Mutating a nanobody against a phytocyanin domain

The target was a phytocyanin domain-containing protein from Oryzinae, the rice subtribe, and the sequence used may be just one domain of it. The site was an exposed β-strand and the loops beside it, with a mix of hydrophobic and charged side chains.

Target: MGVMGWPNYKPFRAGDVLLFKYKAGQHNVVVMRDPVAYSLCRQFPPNATTYSSGDDRVTLAHGMTFFLCNVSDHCTNGMMMVVTAS

Starting nanobody: QVQLQESGGGLVQAGGSLRLSCAASGHTSSLKVMGWFRQAPGKEREFVGAIWLSDGSTSYADSVKDRFTISRDNAKNTVYLEMNNLKPEDTAVYYCAASENEIIVLRGGGYFDYWGQGTQVTVSS

Folding the sequences together gives this model.
Amino acid sequence: MGVMGWPNYKPFRAGDVLLFKYKAGQHNVVVMRDPVAYSLCRQFPPNATTYSSGDDRVTLAHGMTFFLCNVSDHCTNGMMMVVTAS
Amino acid sequence: QVQLQESGGGLVQAGGSLRLSCAASGHTSSLKVMGWFRQAPGKEREFVGAIWLSDGSTSYADSVKDRFTISRDNAKNTVYLEMNNLKPEDTAVYYCAASENEIIVLRGGGYFDYWGQGTQVTVSS
């Protein structure tokens, strides 16, 4: 599953680049910094960024970054993850 | 439990071509992505490209896009890197890497689970 199930046990650094590879149109990648909005799956703050190319390269900022797919019920079925970068 | 062995490196003139191979052995059924990184002297290791084993899709660093191609031979658990129109700046040690995760980290490659020993590619001007 492209964006689902990434373990949050690896030590990331600010500046690391994650590559999300998937068939365009089947998923997307919504990126945000807000844990509350992330937990709701569908109510994103204005500063959330959505990627949909199928070959998305996301550079990590310092701190927590939240990722989810908002296609259909994918987020509520667990297509979501959090990454912490120092 | 997974071993990766690169081969095919060597000396080639600018504009030339070279094909690297990476043979995976051991418990390879858990692998999701195989890829290539390279490191030139004095530089950080950089992403070259990768192949997702589930569907064969590929992604490449911008610097090698259109010149390098990754392919695989499922019968032999082998991944290839075909390098065309080589330039002196492609000179590096090339590493095969494999990940049990479908989401990969490009910078440094430090989150891939398995690494080969590397093979030297030298492109003369």
């Amino acid at each position: 599953m492209g964006v689902m199930g990434w373990p949050n046990y690896k030590p990331f650094r600010a500046g690391d680049v994650l590559l999300f590879k998937y068939k365009a149109g089947q998923h997307n990648v919504v990126v945000m910094r807000d844990p509350v909005a992330y937990s709701l799956c569908r109510q994103f703050p204005p500063n959330a960024t959505t990627y949909s190319s199928g070959d998305d390269r996301v550079t990590l900022a310092h701190g927590m970054t939240f990722f989810l797919c908002n296609v259909s019920d994918h987020c509520t079925n667990g297509m979501m993850m959090v990454v912490t970068a120092s | 439990q997974v071993q990766l062995q690169e081969s095919g490196g060597g000396l080639v003139q600018a504009g030339g071509s070279l094909r690297l191979s990476c043979a995976a052995s051991g418990h390879t059924s858990s692998l999701k992505v195989m890829g290539w990184f390279r490191q030139a002297p004095g530089k950080e290791r950089e992403f070259v490209g990768a192949i997702w084993l589930s569907d064969g899709s590929t992604s490449y660093a911008d610097s090698v896009k259109d010149r390098f191609t990754i392919s695989r031979d499922n019968a032999k658990n082998t991944v290839y890197l075909e390098m065309n129109n080589l330039k002196p700046e492609d000179t590096a040690v090339y590493y095969c890497a494999a990940s049990e995760n479908e989401i990969i980290v490009l910078r440094g490659g430090g989150y891939f689970d398995y690494w080969g020993q590397g093979t030297q590619v030298t492109v003369s001007s």

All structures and binding outcomes here came from computation, not measurement. Numbering runs sequentially along each chain, without an antibody scheme.

In the starting model, the nanobody's CDR3 lay along target V17 and L19 and reached over to W6, K10 and F12. CDR2 met target K21, D55 and R57. Each mutant was made from the working design, meaning the best so far, and compared with it.

The first mutation was W52D, in CDR2, where the tryptophan packed against target L19 and K21. The modeled complex suggested that it greatly loosened binding. The aspartate only grazed target K21, Y22 and K23, and the nanobody shifted, bringing its V33, F47 and S57 onto the target but breaking the backbone hydrogen bond from its T58 to K21. Nearby lysines apparently could not make up for the loss of a broad nonpolar ring.

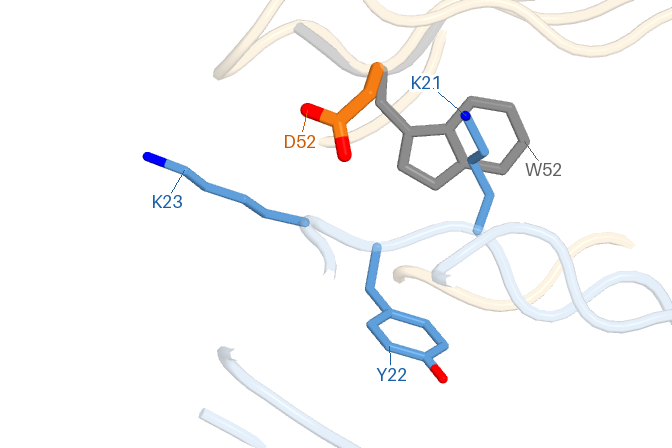
W52D near target K21, Y22 and K23, with the old binder laid onto the new pose, the old side chain gray, the new one orange and target residues blue. The close-ups each come from a single predicted structure, whose polar contacts are dashed; a bond that most other predictions lack is treated as absent in the text.

I103F changed a CDR3 isoleucine nestled among target V3, W6, F20 and M81. Predicted binding deteriorated sharply, and the mutant could not be placed with confidence. A rigid aromatic ring may have been too large for this hydrophobic pocket.

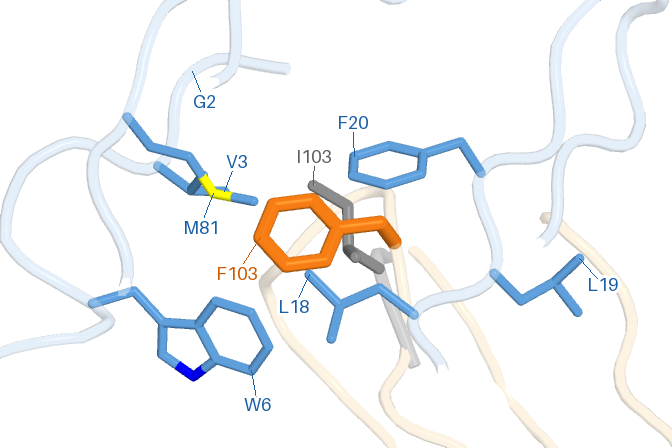
I103F with target V3, W6, L18, F20 and M81.

D55N removed the charge from the nanobody's own D55, a CDR2 residue that just brushed target K23. The binder bearing it was expected to stick about as well as the working design. The asparagine made no lasting contact, while nearby binder S57 settled against target K21. The charge probably contributed little.

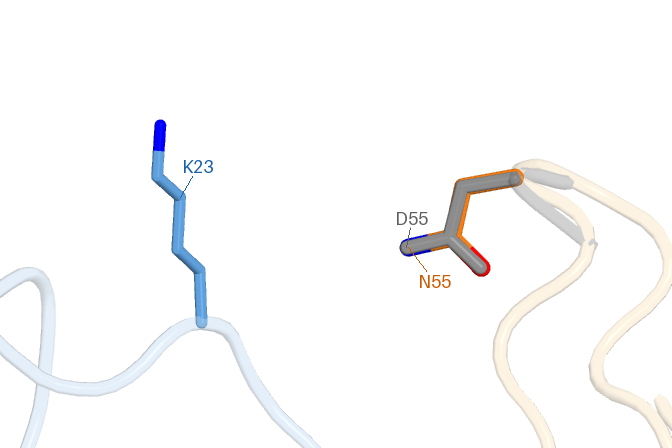
Binder D55N beside target K23.

I103M put a flexible, unbranched side chain where isoleucine touched target V3, W6, F20 and M81. Computed binding was diminished. Methionine kept W6, F20 and M81 and traded V3 for L18, so being hydrophobic and reaching the pocket did not seem to be enough. Isoleucine's compact, branched shape probably fitted better.

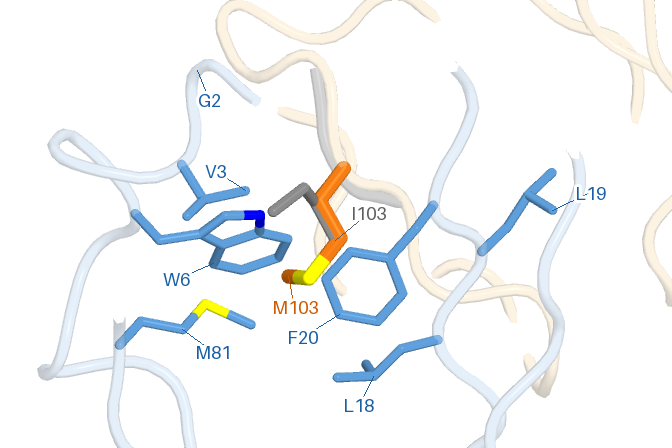
I103M with target V3, W6, L18, F20 and M81.

N101I replaced a CDR3 asparagine resting on target W6. Predicted binding was far worse than that of the working design, and no reliable pose emerged. Isoleucine might look a natural partner for tryptophan, but its branching may have disturbed the loop, or the asparagine's polar group may have been needed.

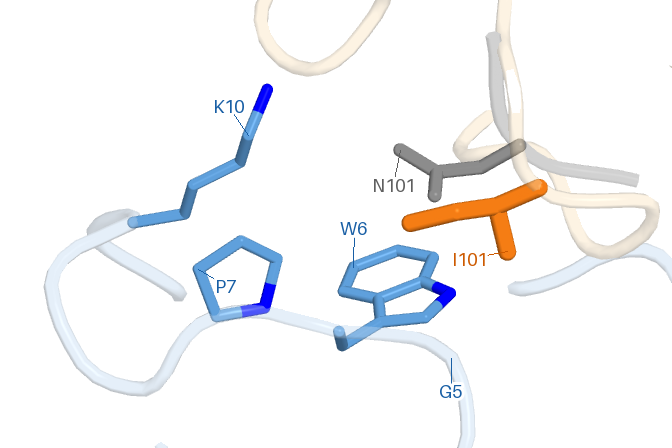
N101I with target G5, W6, P7 and K10.

I103Q brought a polar amide to the isoleucine's place against target V3, W6, F20 and M81. The model suggested that this loosened binding. Glutamine still touched W6 and F20 but lost V3 and M81. As with phenylalanine and methionine, the shape was probably a poorer match, and burying an amide would add a cost.

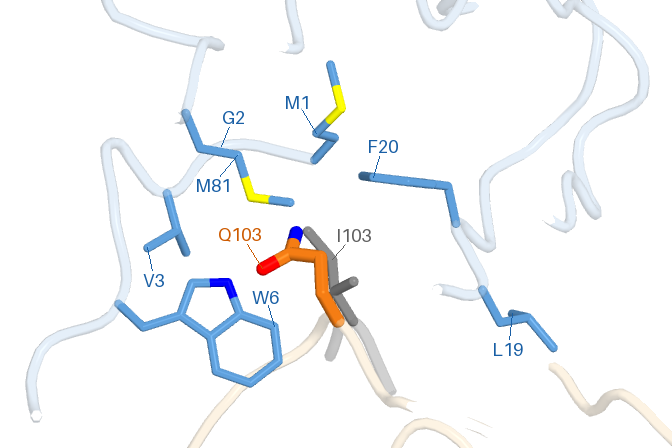
I103Q with target V3, W6, F20 and M81.

Y111D removed a CDR3 tyrosine that packed on target K10, P11 and F12, hydrogen bonded to D16 and the P11 backbone, and used its own backbone to bond to K10. Predicted binding remained comparable. Aspartate kept only the backbone bond and packing at K10. Elsewhere, binder R107 gained a salt bridge to target D16, and binder V105 left W6. Either the ring mattered less than its contacts implied, or the salt bridge compensated.

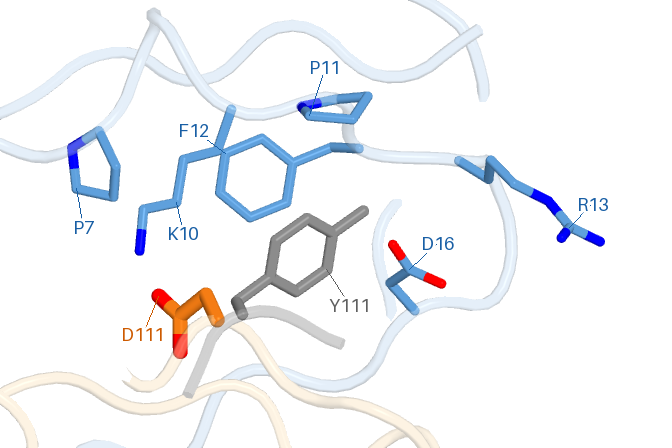
Y111D with target K10, P11, F12 and D16.

S57Q lengthened a CDR2 serine that lay at the fringe of target K21. This binder was predicted to hold on about as well as the working design. Glutamine packed against target K21 and K23, but contact with flexible surface lysines was probably worth little.

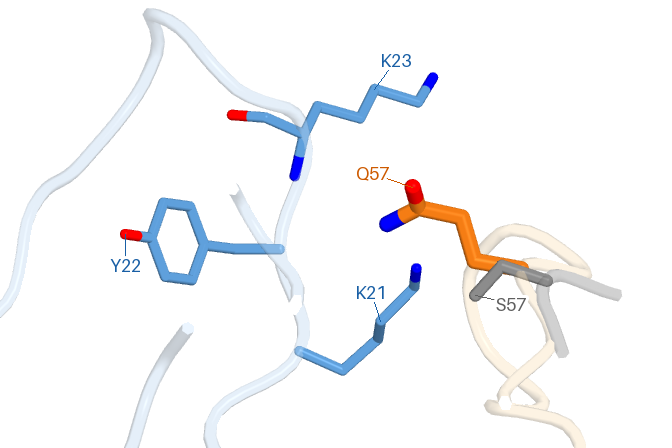
Binder S57Q with target K21, Y22 and K23.

Y111W enlarged the tyrosine that lay on target K10, P11 and F12 and hydrogen bonded to K10, P11 and D16. Modeled binding was reduced. Tryptophan packed on target W6, P7, K10 and F12 but kept none of the hydrogen bonds. Since aspartate had preserved the backbone bond to K10 and been tolerated, that bond may have mattered more than extra aromatic surface.

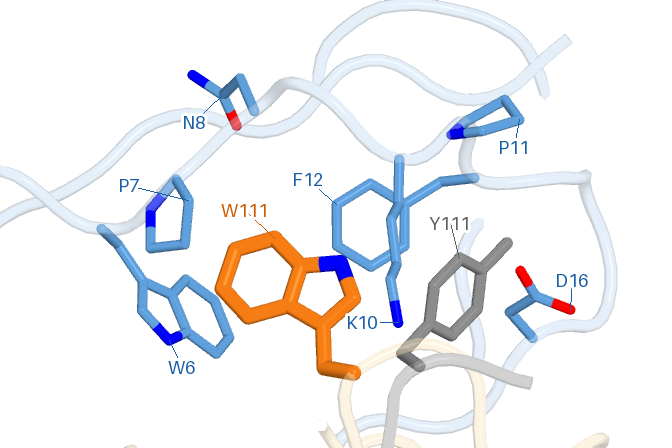
Y111W with target W6, P7, K10, P11, F12 and D16.

I104F altered a CDR3 residue that packed on target L19 and paired with it backbone to backbone. Binding was predicted to be much worse than the working design's, with no trustworthy pose to inspect. Isoleucine favors the extended conformation that strand pairing needs, and the bulkier ring may have upset that arrangement.

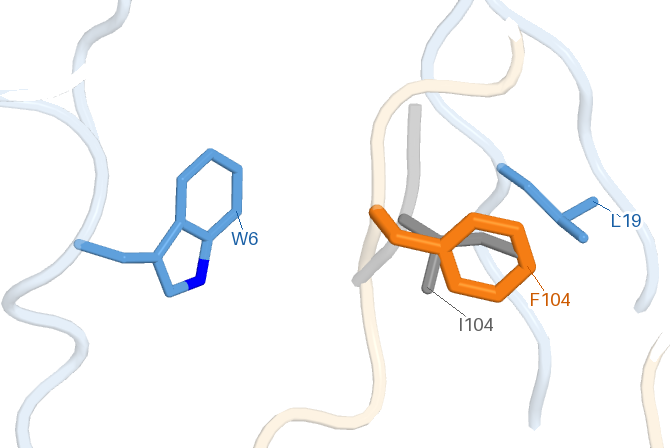
I104F with target W6 and L19.

T58S trimmed a methyl group from the CDR2 threonine whose backbone hydrogen bonded to target K21. The modeled complex suggested no real change in binding. The bond survived, as is reasonable for a main-chain contact, and binder N101 picked up target V3.

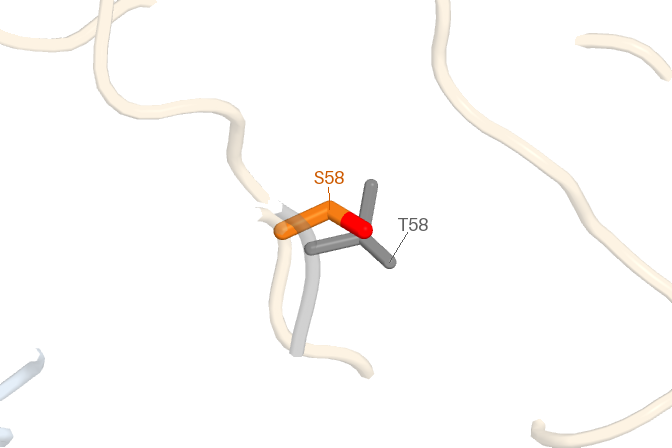
T58S, with no target residue close enough to draw.

L53W enlarged a CDR2 leucine that had no consistent contact with the target. Predicted binding stayed about level. Tryptophan found no steady partner either, so the added bulk probably lay outside the interface. Farther off, binder R107 formed a salt bridge with target D16 but also approached the like-charged R13.

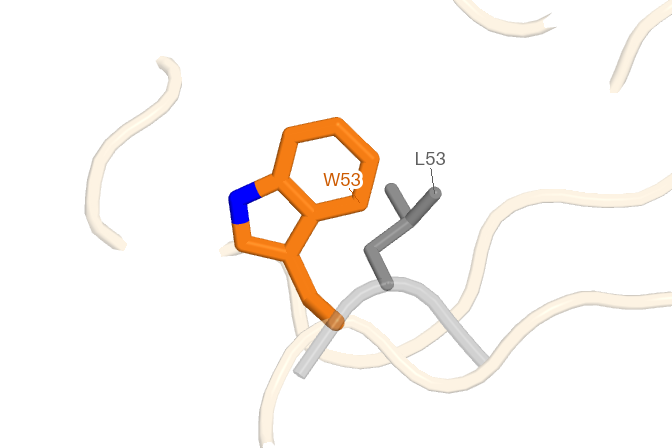
L53W, with no target residue near enough to show.

D113W replaced the CDR3 aspartate that formed a salt bridge with target K10. The binder bearing it was predicted to stick better, and it became the working design. The tryptophan itself made no stable target contact. Instead, binder F112 packed onto target K10 and F12, and binder R107 paired its backbone with V17. Binder V105 lost W6 and D16, and Y111 lost F12. The benefit was probably indirect, with CDR3 settling into longer strand pairing that outweighed an exposed salt bridge.

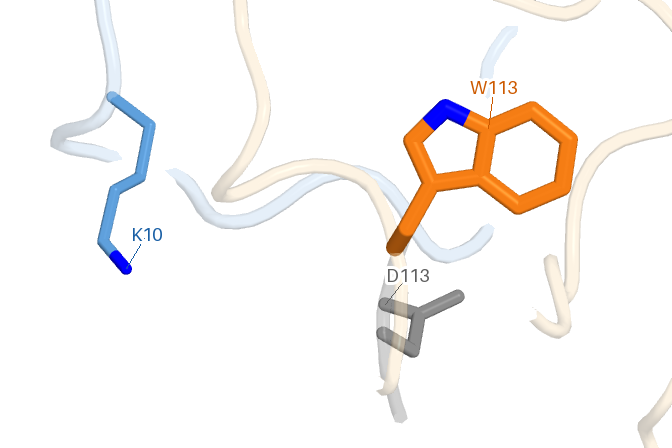
D113W near target K10.

L106D, made with W113 in place, changed a CDR3 leucine that paired with the backbone of target V17 and packed on V17, L19 and R57. Computed binding was greatly diminished. The nanobody took a different pose, with the aspartate's backbone bonded to target L19 instead. Although R57 offered a positive partner, leucine's nonpolar packing seemed to be what held the strands in register.

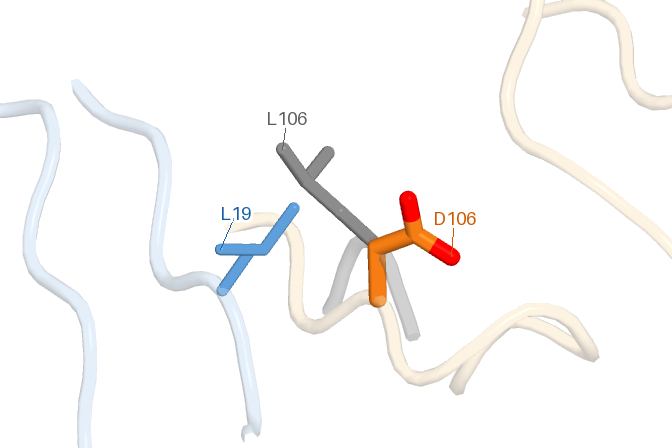
L106D near target L19, with the old binder laid onto the new pose.

R107K swapped the CDR3 arginine that now packed on target V17 and paired with its backbone. Predicted binding was on par with the working design. Lysine did the same things, which suggested that arginine's guanidinium tip was not needed.

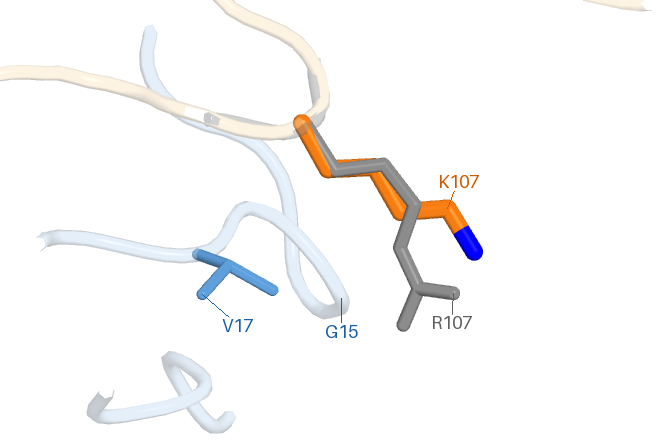
R107K with target G15 and V17.

L106H put a polar ring in place of the leucine that bonded to the target V17 backbone and lay against V17, L19 and R57. The model indicated much looser binding. The pose changed again, with histidine packing on target L19 and bonding to its backbone. That aspartate and histidine both displaced the pairing pointed to a need for an aliphatic side chain here.

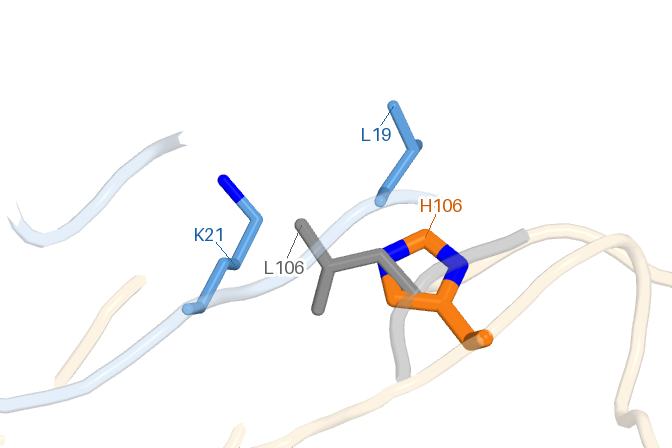
L106H near target L19 and K21, with the old binder laid onto the new pose.

T58I made the CDR2 threonine hydrophobic, at the position whose backbone bonded to target K21. Predicted binding remained comparable, and the bond persisted. With serine also tolerated, the side chain appeared to matter little.

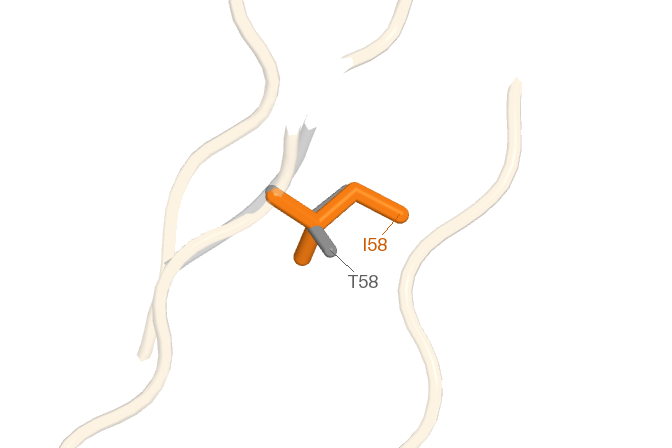
T58I, with no target residue within drawing range.

G109R added a long, charged side chain to a CDR3 glycine that only skimmed target D16. This binder was expected to stick better than the working design, and the mutation was kept. The arginine packed against target R13 despite their like charges. Arginines can stack their flat guanidinium groups, and replacing glycine may have stiffened the loop, but the contacts alone did not settle the reason.

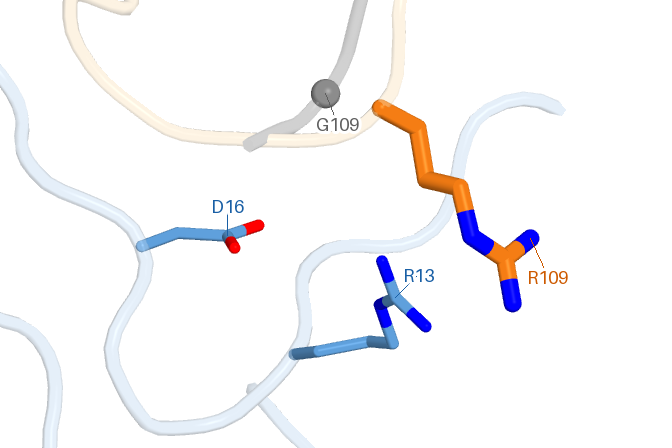
G109R with target R13 and D16.

The best design overall was G109R/D113W. Its predicted binding was far better than that of the starting nanobody, and its interface was modeled with confidence.

Final nanobody: QVQLQESGGGLVQAGGSLRLSCAASGHTSSLKVMGWFRQAPGKEREFVGAIWLSDGSTSYADSVKDRFTISRDNAKNTVYLEMNNLKPEDTAVYYCAASENEIIVLRGRGYFWYWGQGTQVTVSS

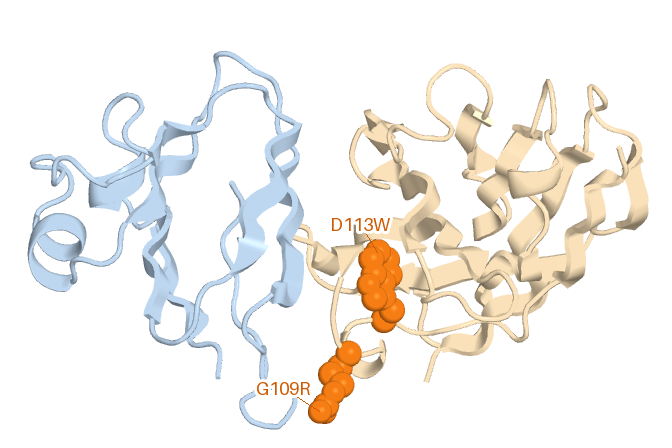
The whole final complex, with the target pale blue, the binder pale orange and the side chains that differ from the start as orange spheres.

Taken together, the predictions favored a CDR3 that paired with the target strand, through binder I104 at L19 and binder L106 and R107 at V17. They favored isoleucine at binder 103 for the pocket of target W6, F20 and M81, isoleucine at 104 and leucine at 106. Binder W52 over target L19 and K21, and N101 on W6, were also worth keeping. Binder S59 and Y60 hydrogen bonded to the target around D55 and R57, but were never varied.

At the edges, the predictions favored arginine at binder 109, a backbone bond from 111 to target K10, and tryptophan at 113, which seemed to help F112 lie on K10 and F12. Binder 53, 55, 57, 58 and 107 accepted the substitutions tried without a clear predicted gain. The things to avoid were larger rings at 103, 104 and 111, flexible or polar replacements at 103, polar residues at 106, isoleucine at 101, and aspartate at 52 or 106, even with a positive target residue close by.